# A nanobody against a Vibrio lipoprotein

A glutamate stands out from a helix of this Vibrio lipoprotein, offering a charged hydrogen-bond partner right beside a patch of isoleucine and leucine. What should a nanobody bring to such a surface? Every structure and outcome here is a computer's prediction, and none comes from an experiment.

The target sequence: MDRPMKARFLLLLLVLAGCSDIVQSHYDNYQQAQADQLFERGWLPDVLPVSTTQIEVANDLDSNTSQGSFVIAEKEIAQFLSQLQPLETANQYRFESDNSVWIFTLEEAGKVRYQLSEYHSEMK

The starting nanobody: EVKLVESGGGLVQPGGSLRLSCAASGSPFSLLTMGWYRQTPGKQRDLVADIEIVGRTNYGDSVKGRFTISRDNTKNTVYLQMNSLKPEDTAVYYCYGATYSNKEYWGQGTQVTVSS

Structure prediction before any mutation:
Amino acid sequence: MDRPMKARFLLLLLVLAGCSDIVQSHYDNYQQAQADQLFERGWLPDVLPVSTTQIEVANDLDSNTSQGSFVIAEKEIAQFLSQLQPLETANQYRFESDNSVWIFTLEEAGKVRYQLSEYHSEMK
Amino acid sequence: EVKLVESGGGLVQPGGSLRLSCAASGSPFSLLTMGWYRQTPGKQRDLVADIEIVGRTNYGDSVKGRFTISRDNTKNTVYLQMNSLKPEDTAVYYCYGATYSNKEYWGQGTQVTVSS
């Protein structure tokens, strides 16, 4: 008459960690991102300077959205911005391609954050 | 730290012209959006004109066609050419600058008075 004590309820609650369809990627530079076809797959438009570094991408495969960041040299800022449409917020810019809209937010030291969505047609 | 100094304000008759200048120091001028706002007593500051880092210009509706903004990056200076002035253009005009990361700077203002 020996039964294992305490050996139960090996918790199904731990099985409830939801599957995430978020895919995170890091590229040291533009060339690594290009070699992984980041721009060809459409997660970021090919408007980044070739000198871009520290590219961080988080893709949500369920919603086809993306967000992340990258760093551009300050000498490239004017050329980068020339490809974009400014928004009313002075450090935010928009790029559109097909049904996709990217919002870029410029921060100090050439850091740029971005968000991609397909349902922001009202943000023209 | 960016410092902005306006000049060129004054008294002018209706239909006349003035040219405002704003000299900037303390940051790479070519990386600033530069512009002008104006304020009358009891009202909020209104955008008059700005010129973006890439040279694109924007104007308030009430000044389109009469005012022209320009910049000279070699002199660290932005200009506002004001033509066909009207009494309703009377205001304090403030030079404005913003970095590409949205740090904002303001001049002390210069009075423009349009009166017969």

Numbering runs sequentially along each chain and follows no antibody scheme. That glutamate is the target's E74, and the starting binder meets it with Y100 of its CDR3 loop. The binder's CDR2 lies against the target's A78, L81, S82 and P86. All substitutions are in the binder, and each round is compared with the running best, initially the starting design.

## CDR2 and its partners in CDR3

Round 1. Should we expect E to S at position 52, R to K at position 56 and N to G at position 102 to boost binding?

Result: No, the prediction is a decline. In CDR2, E52 grazes the target's P86 and R56 rests against it, while N102 in CDR3 lies on the target's A90 and N91. All three side chains shrink, which may cost contact, but the variant has no reliable pose to inspect.

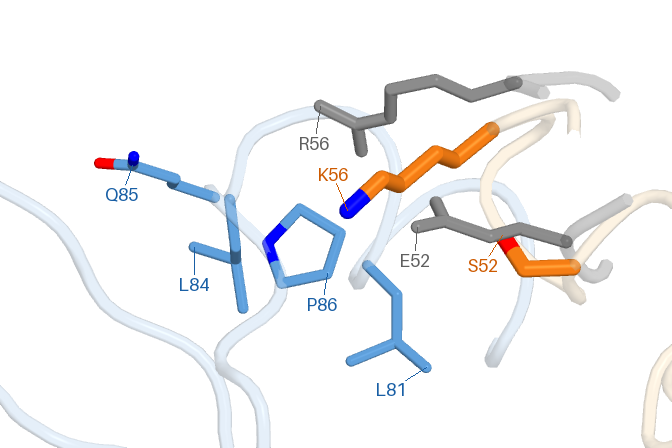
R to K at 56 and E to S at 52 near target L81, L84 and P86, with old side chains gray, new ones orange and target residues blue. Throughout, dashed lines are the polar contacts of just the one model drawn; the discussion ignores those that don't recur across predictions.

Round 2. Is V to Y at position 54 positive, negative or null for affinity?

Result: Negative, most likely. The binder's V54 sits against L81 and S82 of the target helix, and with tyrosine the model cannot place the binder confidently. A spot that suits a compact valine may lack room for a ring.

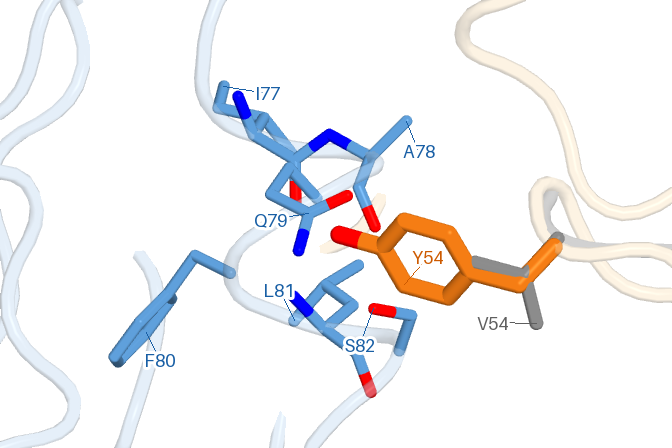
V to Y at 54, overlaid on the earlier pose, near target A78, L81 and S82.

Round 3. Which tag fits E to Y at position 52, R to I at position 56 and N to Q at position 102: better, worse or tie?

Result: Worse, as predicted binding goes. The binder now offers more hydrophobic groups to the target's P86 and a longer amide to A90 and N91, yet no dependable pose emerges. We cannot tell which substitution is responsible.

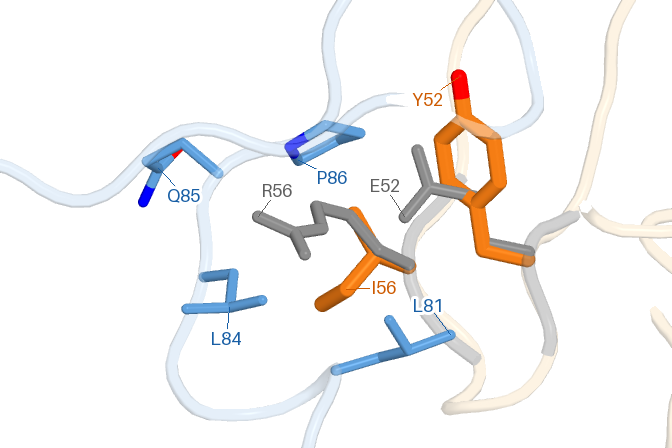
R to I at 56 and E to Y at 52, overlaid on the earlier pose, near target L81, L84 and P86.

Round 4. Should I to N at position 53 strengthen binding?

Result: No, expect it to weaken. The binder's I53 covers the target's A78, whose methyl group offers no hydrogen bond to an amide. With asparagine the placement becomes uncertain, plausibly because a nonpolar match is lost.

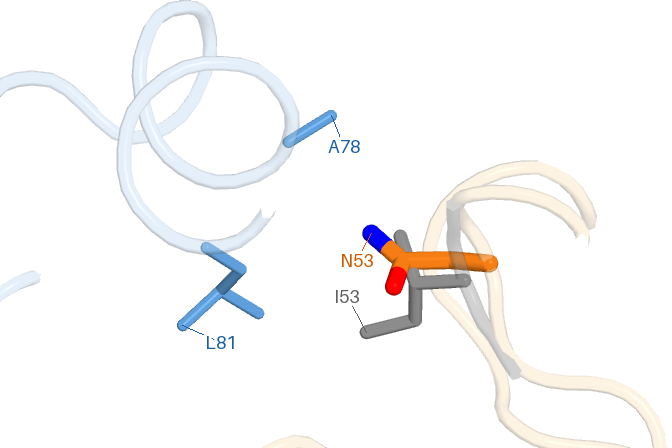
I to N at 53, overlaid on the earlier pose, near target A78 and L81.

Round 5. How do R to E at position 56, Y to E at position 100 and N to M at position 102 rate for affinity?

Result: Negative, most likely. The binder's Y100 hydrogen-bonds to the target's E74 and the backbone of A109 and G110, and lies against E74, I77 and L106. Glutamate would bring negative charge to this acidic and oily spot. The contacts of binder positions 56 and 102 are disturbed too, and without a credible pose the cause stays open.

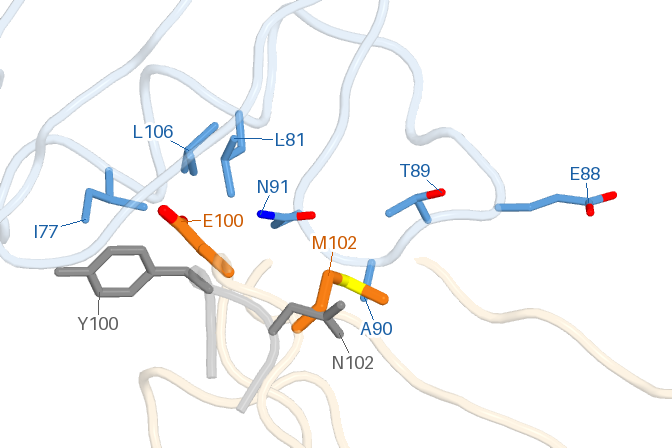
Y to E at 100 and N to M at 102, overlaid on the earlier pose, near target I77, A90, N91 and L106.

Round 6. Does E to N at position 52, alone, come out better, worse or tied?

Result: Worse, in the prediction. The binder's E52 only brushes the target's P86, yet this shorter, neutral replacement leaves the pose unresolved. So faint a contact does not explain the result.

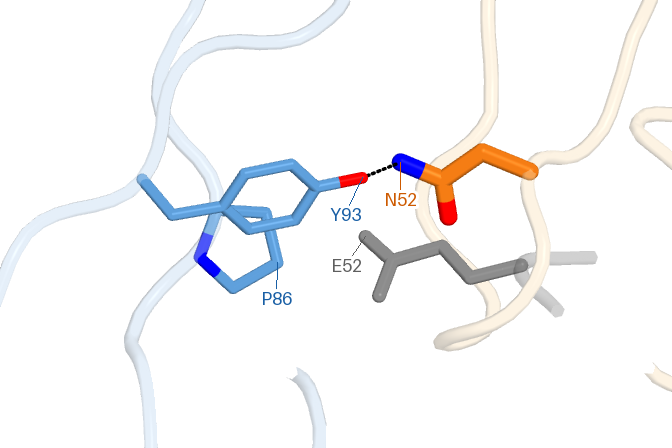
E to N at 52, near target P86 and Y93.

Round 7. Should we expect a boost from R to K at position 56 by itself?

Result: No, expect weaker binding. Lysine keeps the positive charge, but the complex is no longer modelled with confidence. Perhaps arginine's broad, flat guanidinium covers the target's P86 in a way that lysine cannot.

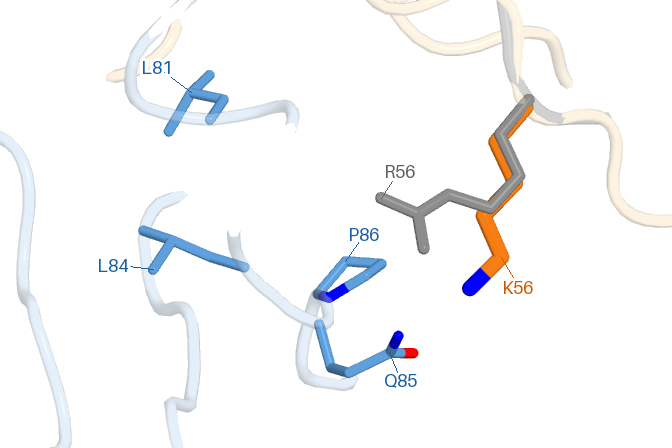
R to K at 56, overlaid on the earlier pose, near target L81, L84 and P86.

## CDR1 and the target helix

Round 8. Would you rate L to Y at position 31 positive, negative or null?

Result: Null for affinity, most likely. The binder's L31 skims the target's E74, whereas Y31 makes no lasting contact and the pose shifts. The binder's F29 now meets target E74 and K75, and the backbone of Y100 hydrogen-bonds to target N91. In exchange, Y100 loses its contacts with E74 and its bond to the A109 backbone. Gains and losses seem to cancel, and the substitution is not kept.

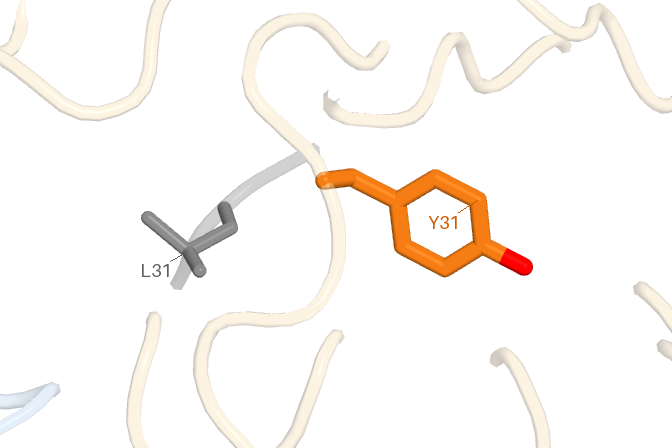
L to Y at 31, with the old binder overlaid on the new pose and no target residue near enough to draw.

Round 9. Is it better, worse or a tie with L to Y at position 31, E to M at position 52 and R to Y at position 56?

Result: Worse, by prediction, with no trustworthy pose. Since Y31 alone ties, suspicion falls on the two CDR2 substitutions, which remove the charged residues facing the target's P86. The three could also interact.

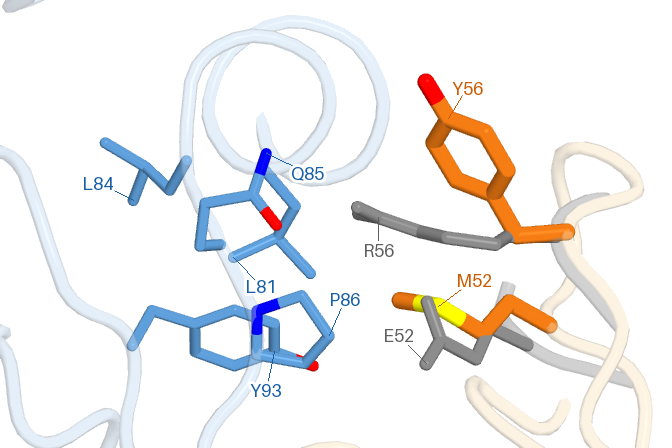
R to Y at 56 and E to M at 52, overlaid on the earlier pose, near target L81, P86 and Y93.

## CDR3 and the target's acidic stretch

Round 10. Should Y to L at position 100 improve binding?

Result: No, a decline is expected. Leucine could suit the target's I77 and L106, but its side chain cannot hydrogen-bond to E74 or the nearby backbone. The model finds no convincing pose, suggesting that hydrophobicity alone is insufficient here.

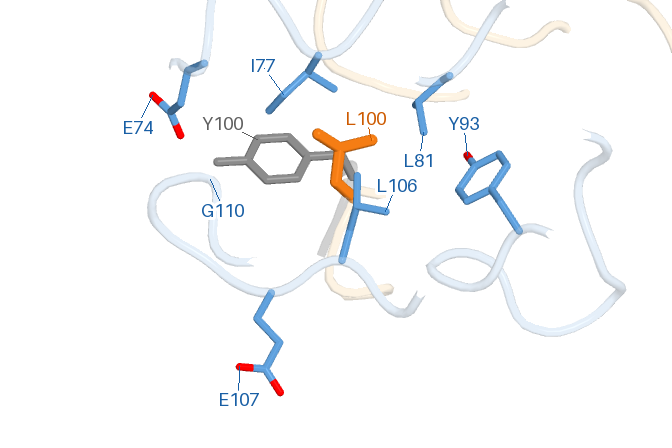
Y to L at 100, overlaid on the earlier pose, near target E74, I77, L106 and G110.

Round 11. What rating goes to L to V at position 31, Y to F at position 100 and S to L at position 101?

Result: Negative for affinity, most likely, and the pose is uncertain. Phenylalanine keeps the ring but drops the hydroxyl, a plausible loss beside the target's E74. However, the binder also shortens L31 and replaces S101, which lies against target E107 and E108, so the hydroxyl is not tested alone.

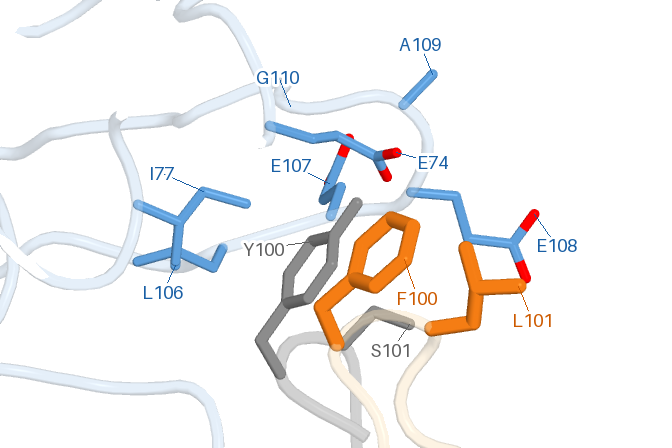
Y to F at 100 and S to L at 101, overlaid on the earlier pose, near target E74, L106, E107 and E108.

Round 12. How would you tag L to E at position 31, Y to F at position 100 and S to M at position 101?

Result: Worse, the model predicts, with no settled placement. The hydroxyl is again missing, and the binder's E31 could be repelled by the target's E74. Methionine's effect beside target E107 and E108 cannot be separated out.

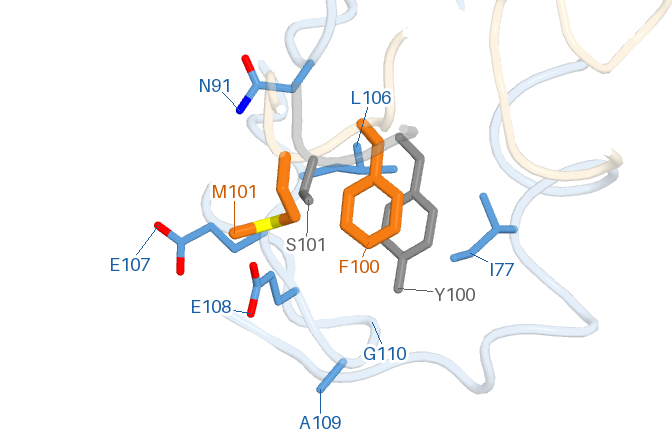
Y to F at 100 and S to M at 101, overlaid on the earlier pose, near target L106, E107 and E108.

Round 13. Should we expect S to Y at position 101 to boost binding?

Result: Yes, a large boost is likely, and this becomes the running best. Like serine, Y101 lies against the target's E107 and E108. Its ring probably covers more of their carbon stems, while its hydroxyl keeps a polar tip near the charges. Leucine and methionine lack that pairing, though neither was tried alone.

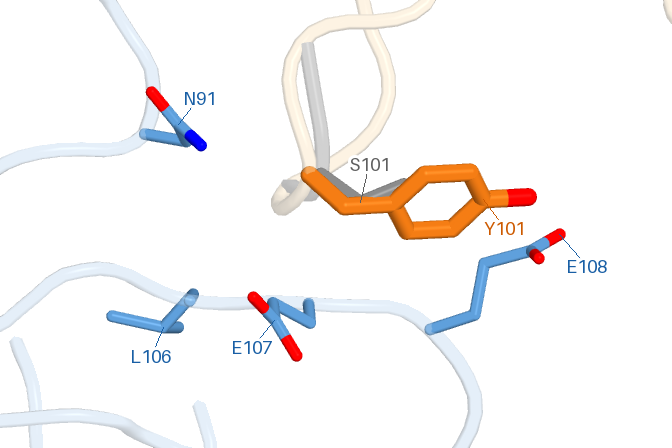
S to Y at 101, near target L106, E107 and E108.

## The loops around the target's I77 and L106

Round 14. With Y101 in place, is L to Y at position 31 positive, negative or null?

Result: Strongly negative for affinity, most likely. In the running best, the binder's L31 rests on the target's I77, and tyrosine leaves no reliable pose. The substitution that tied earlier may cost more now that leucine has a hydrophobic contact to lose.

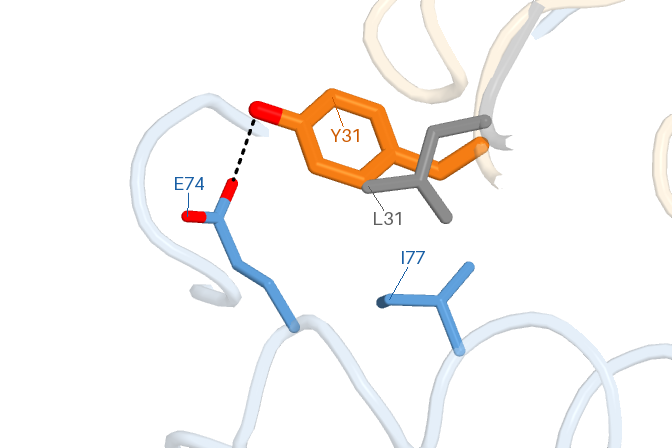
L to Y at 31, near target E74 and I77.

Round 15. Better, worse or tie: what follows from I to N at position 53, Y to F at position 100 and Y to I at position 101?

Result: Far worse, according to the model, which cannot settle on a pose. The binder gives up its nonpolar match to target A78, the hydroxyl near E74 and the ring against E107 and E108. Any of these losses could contribute.

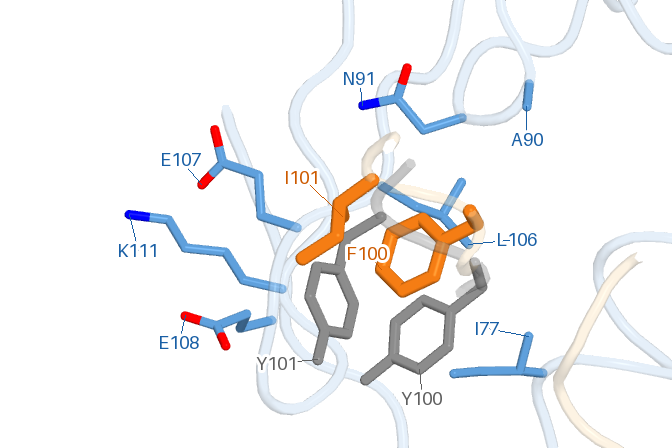
Y to F at 100 and Y to I at 101, overlaid on the earlier pose, near target I77, L106, E107 and E108.

Round 16. Should V to I at position 54, Y to F at position 100 and N to S at position 102 raise affinity?

Result: No, expect a steep decline. The binder adds a carbon against target L81 and S82, shortens the side chain touching N91 and loses the Y100 hydroxyl. No firm pose remains. Every variant with F100 has fared worse, though each carries other substitutions.

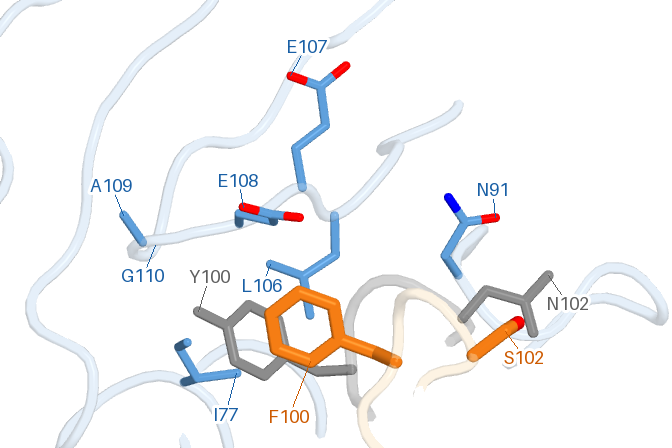
Y to F at 100 and N to S at 102, near target I77, N91, L106 and G110.

## Around the target's P86 and A90

Round 17. How does A to V at position 98 rate for affinity?

Result: Positive, most likely, and it joins Y101 in the running best. In CDR3, A98 has no consistent contact with the target, while valine reaches the target's A90. Two extra methyl groups plausibly close a small nonpolar gap.

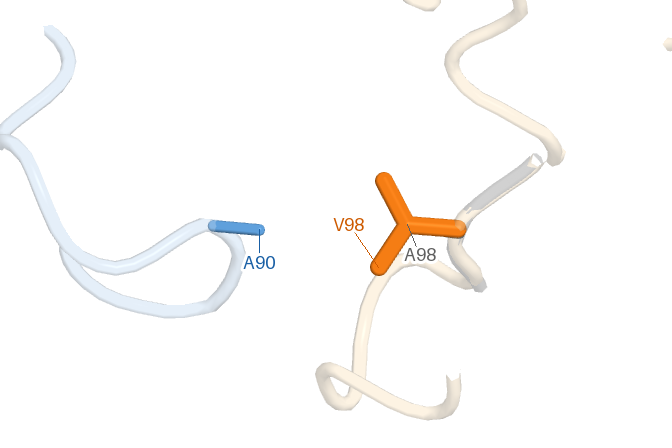
A to V at 98, near target A90.

Round 18. Which tag suits T to W at position 33, N to G at position 102 and K to R at position 103?

Result: Better, in predicted binding, and all three are kept. In CDR1, T33 makes no regular contact, whereas W33 lies against the target's P86, and aromatic rings often pair well with proline. The binder's N102 rests on target N91, while G102 only grazes A90 and N91.

The binder's K103, salt-bridged to target E108 at the start, already lacks a stable partner, as does R103. Meanwhile V98 loses its contact with A90. Tryptophan is a tempting explanation, but no variant isolates it.

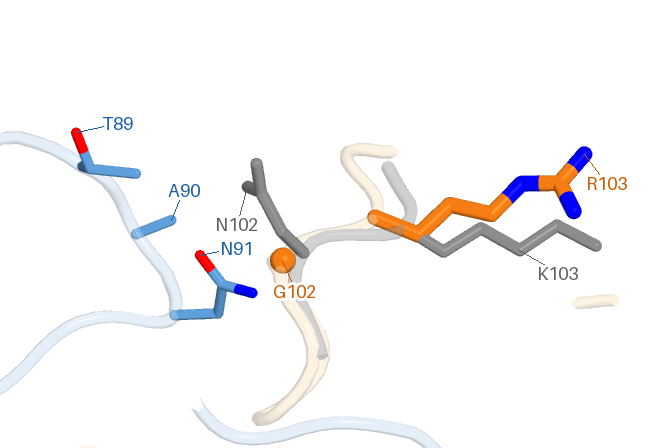
N to G at 102 and K to R at 103, near target T89, A90 and N91.

## What this target wants

The best design overall carries W33, V98, Y101, G102 and R103. It is predicted to bind far better than the start, with moderate confidence in the modelled interface.

Its sequence: EVKLVESGGGLVQPGGSLRLSCAASGSPFSLLWMGWYRQTPGKQRDLVADIEIVGRTNYGDSVKGRFTISRDNTKNTVYLQMNSLKPEDTAVYYCYGVTYYGREYWGQGTQVTVSS

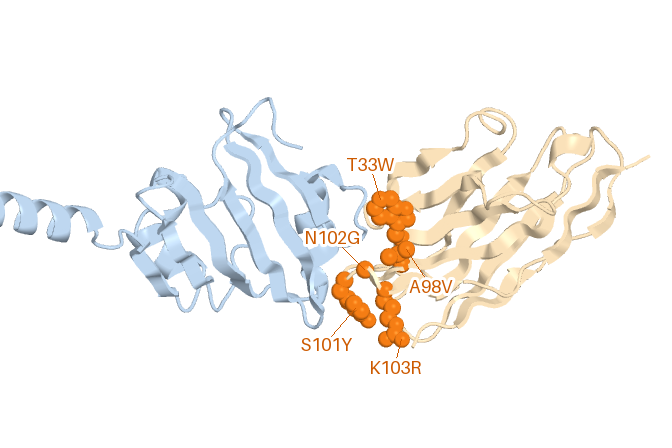
The final complex, with the target pale blue, the binder pale orange and side chains that differ from the start as orange spheres.

The predictions favor two neighboring tyrosines in the binder's CDR3. Y100 lies on the target's I77 and L106 and hydrogen-bonds to E74 and the backbone of A109 and G110, while Y101 covers E107 and E108. Along the target helix they favor aliphatic side chains: L31 against E74 and I77, I53 against A78 and L81, and V54 against L81 and S82.

The binder's W33 meets the target's P86, though its benefit is seen only together with G102 and R103. Valine is favored at binder position 98, even though its contact does not persist. The binder's E52 and R56 are worth keeping too: neither is a main contact in the final model, but every variant that replaces them fares worse.

The predictions argue against tyrosine at binder positions 31 and 54, asparagine at 53, and giving up the ring and hydroxyl at 100.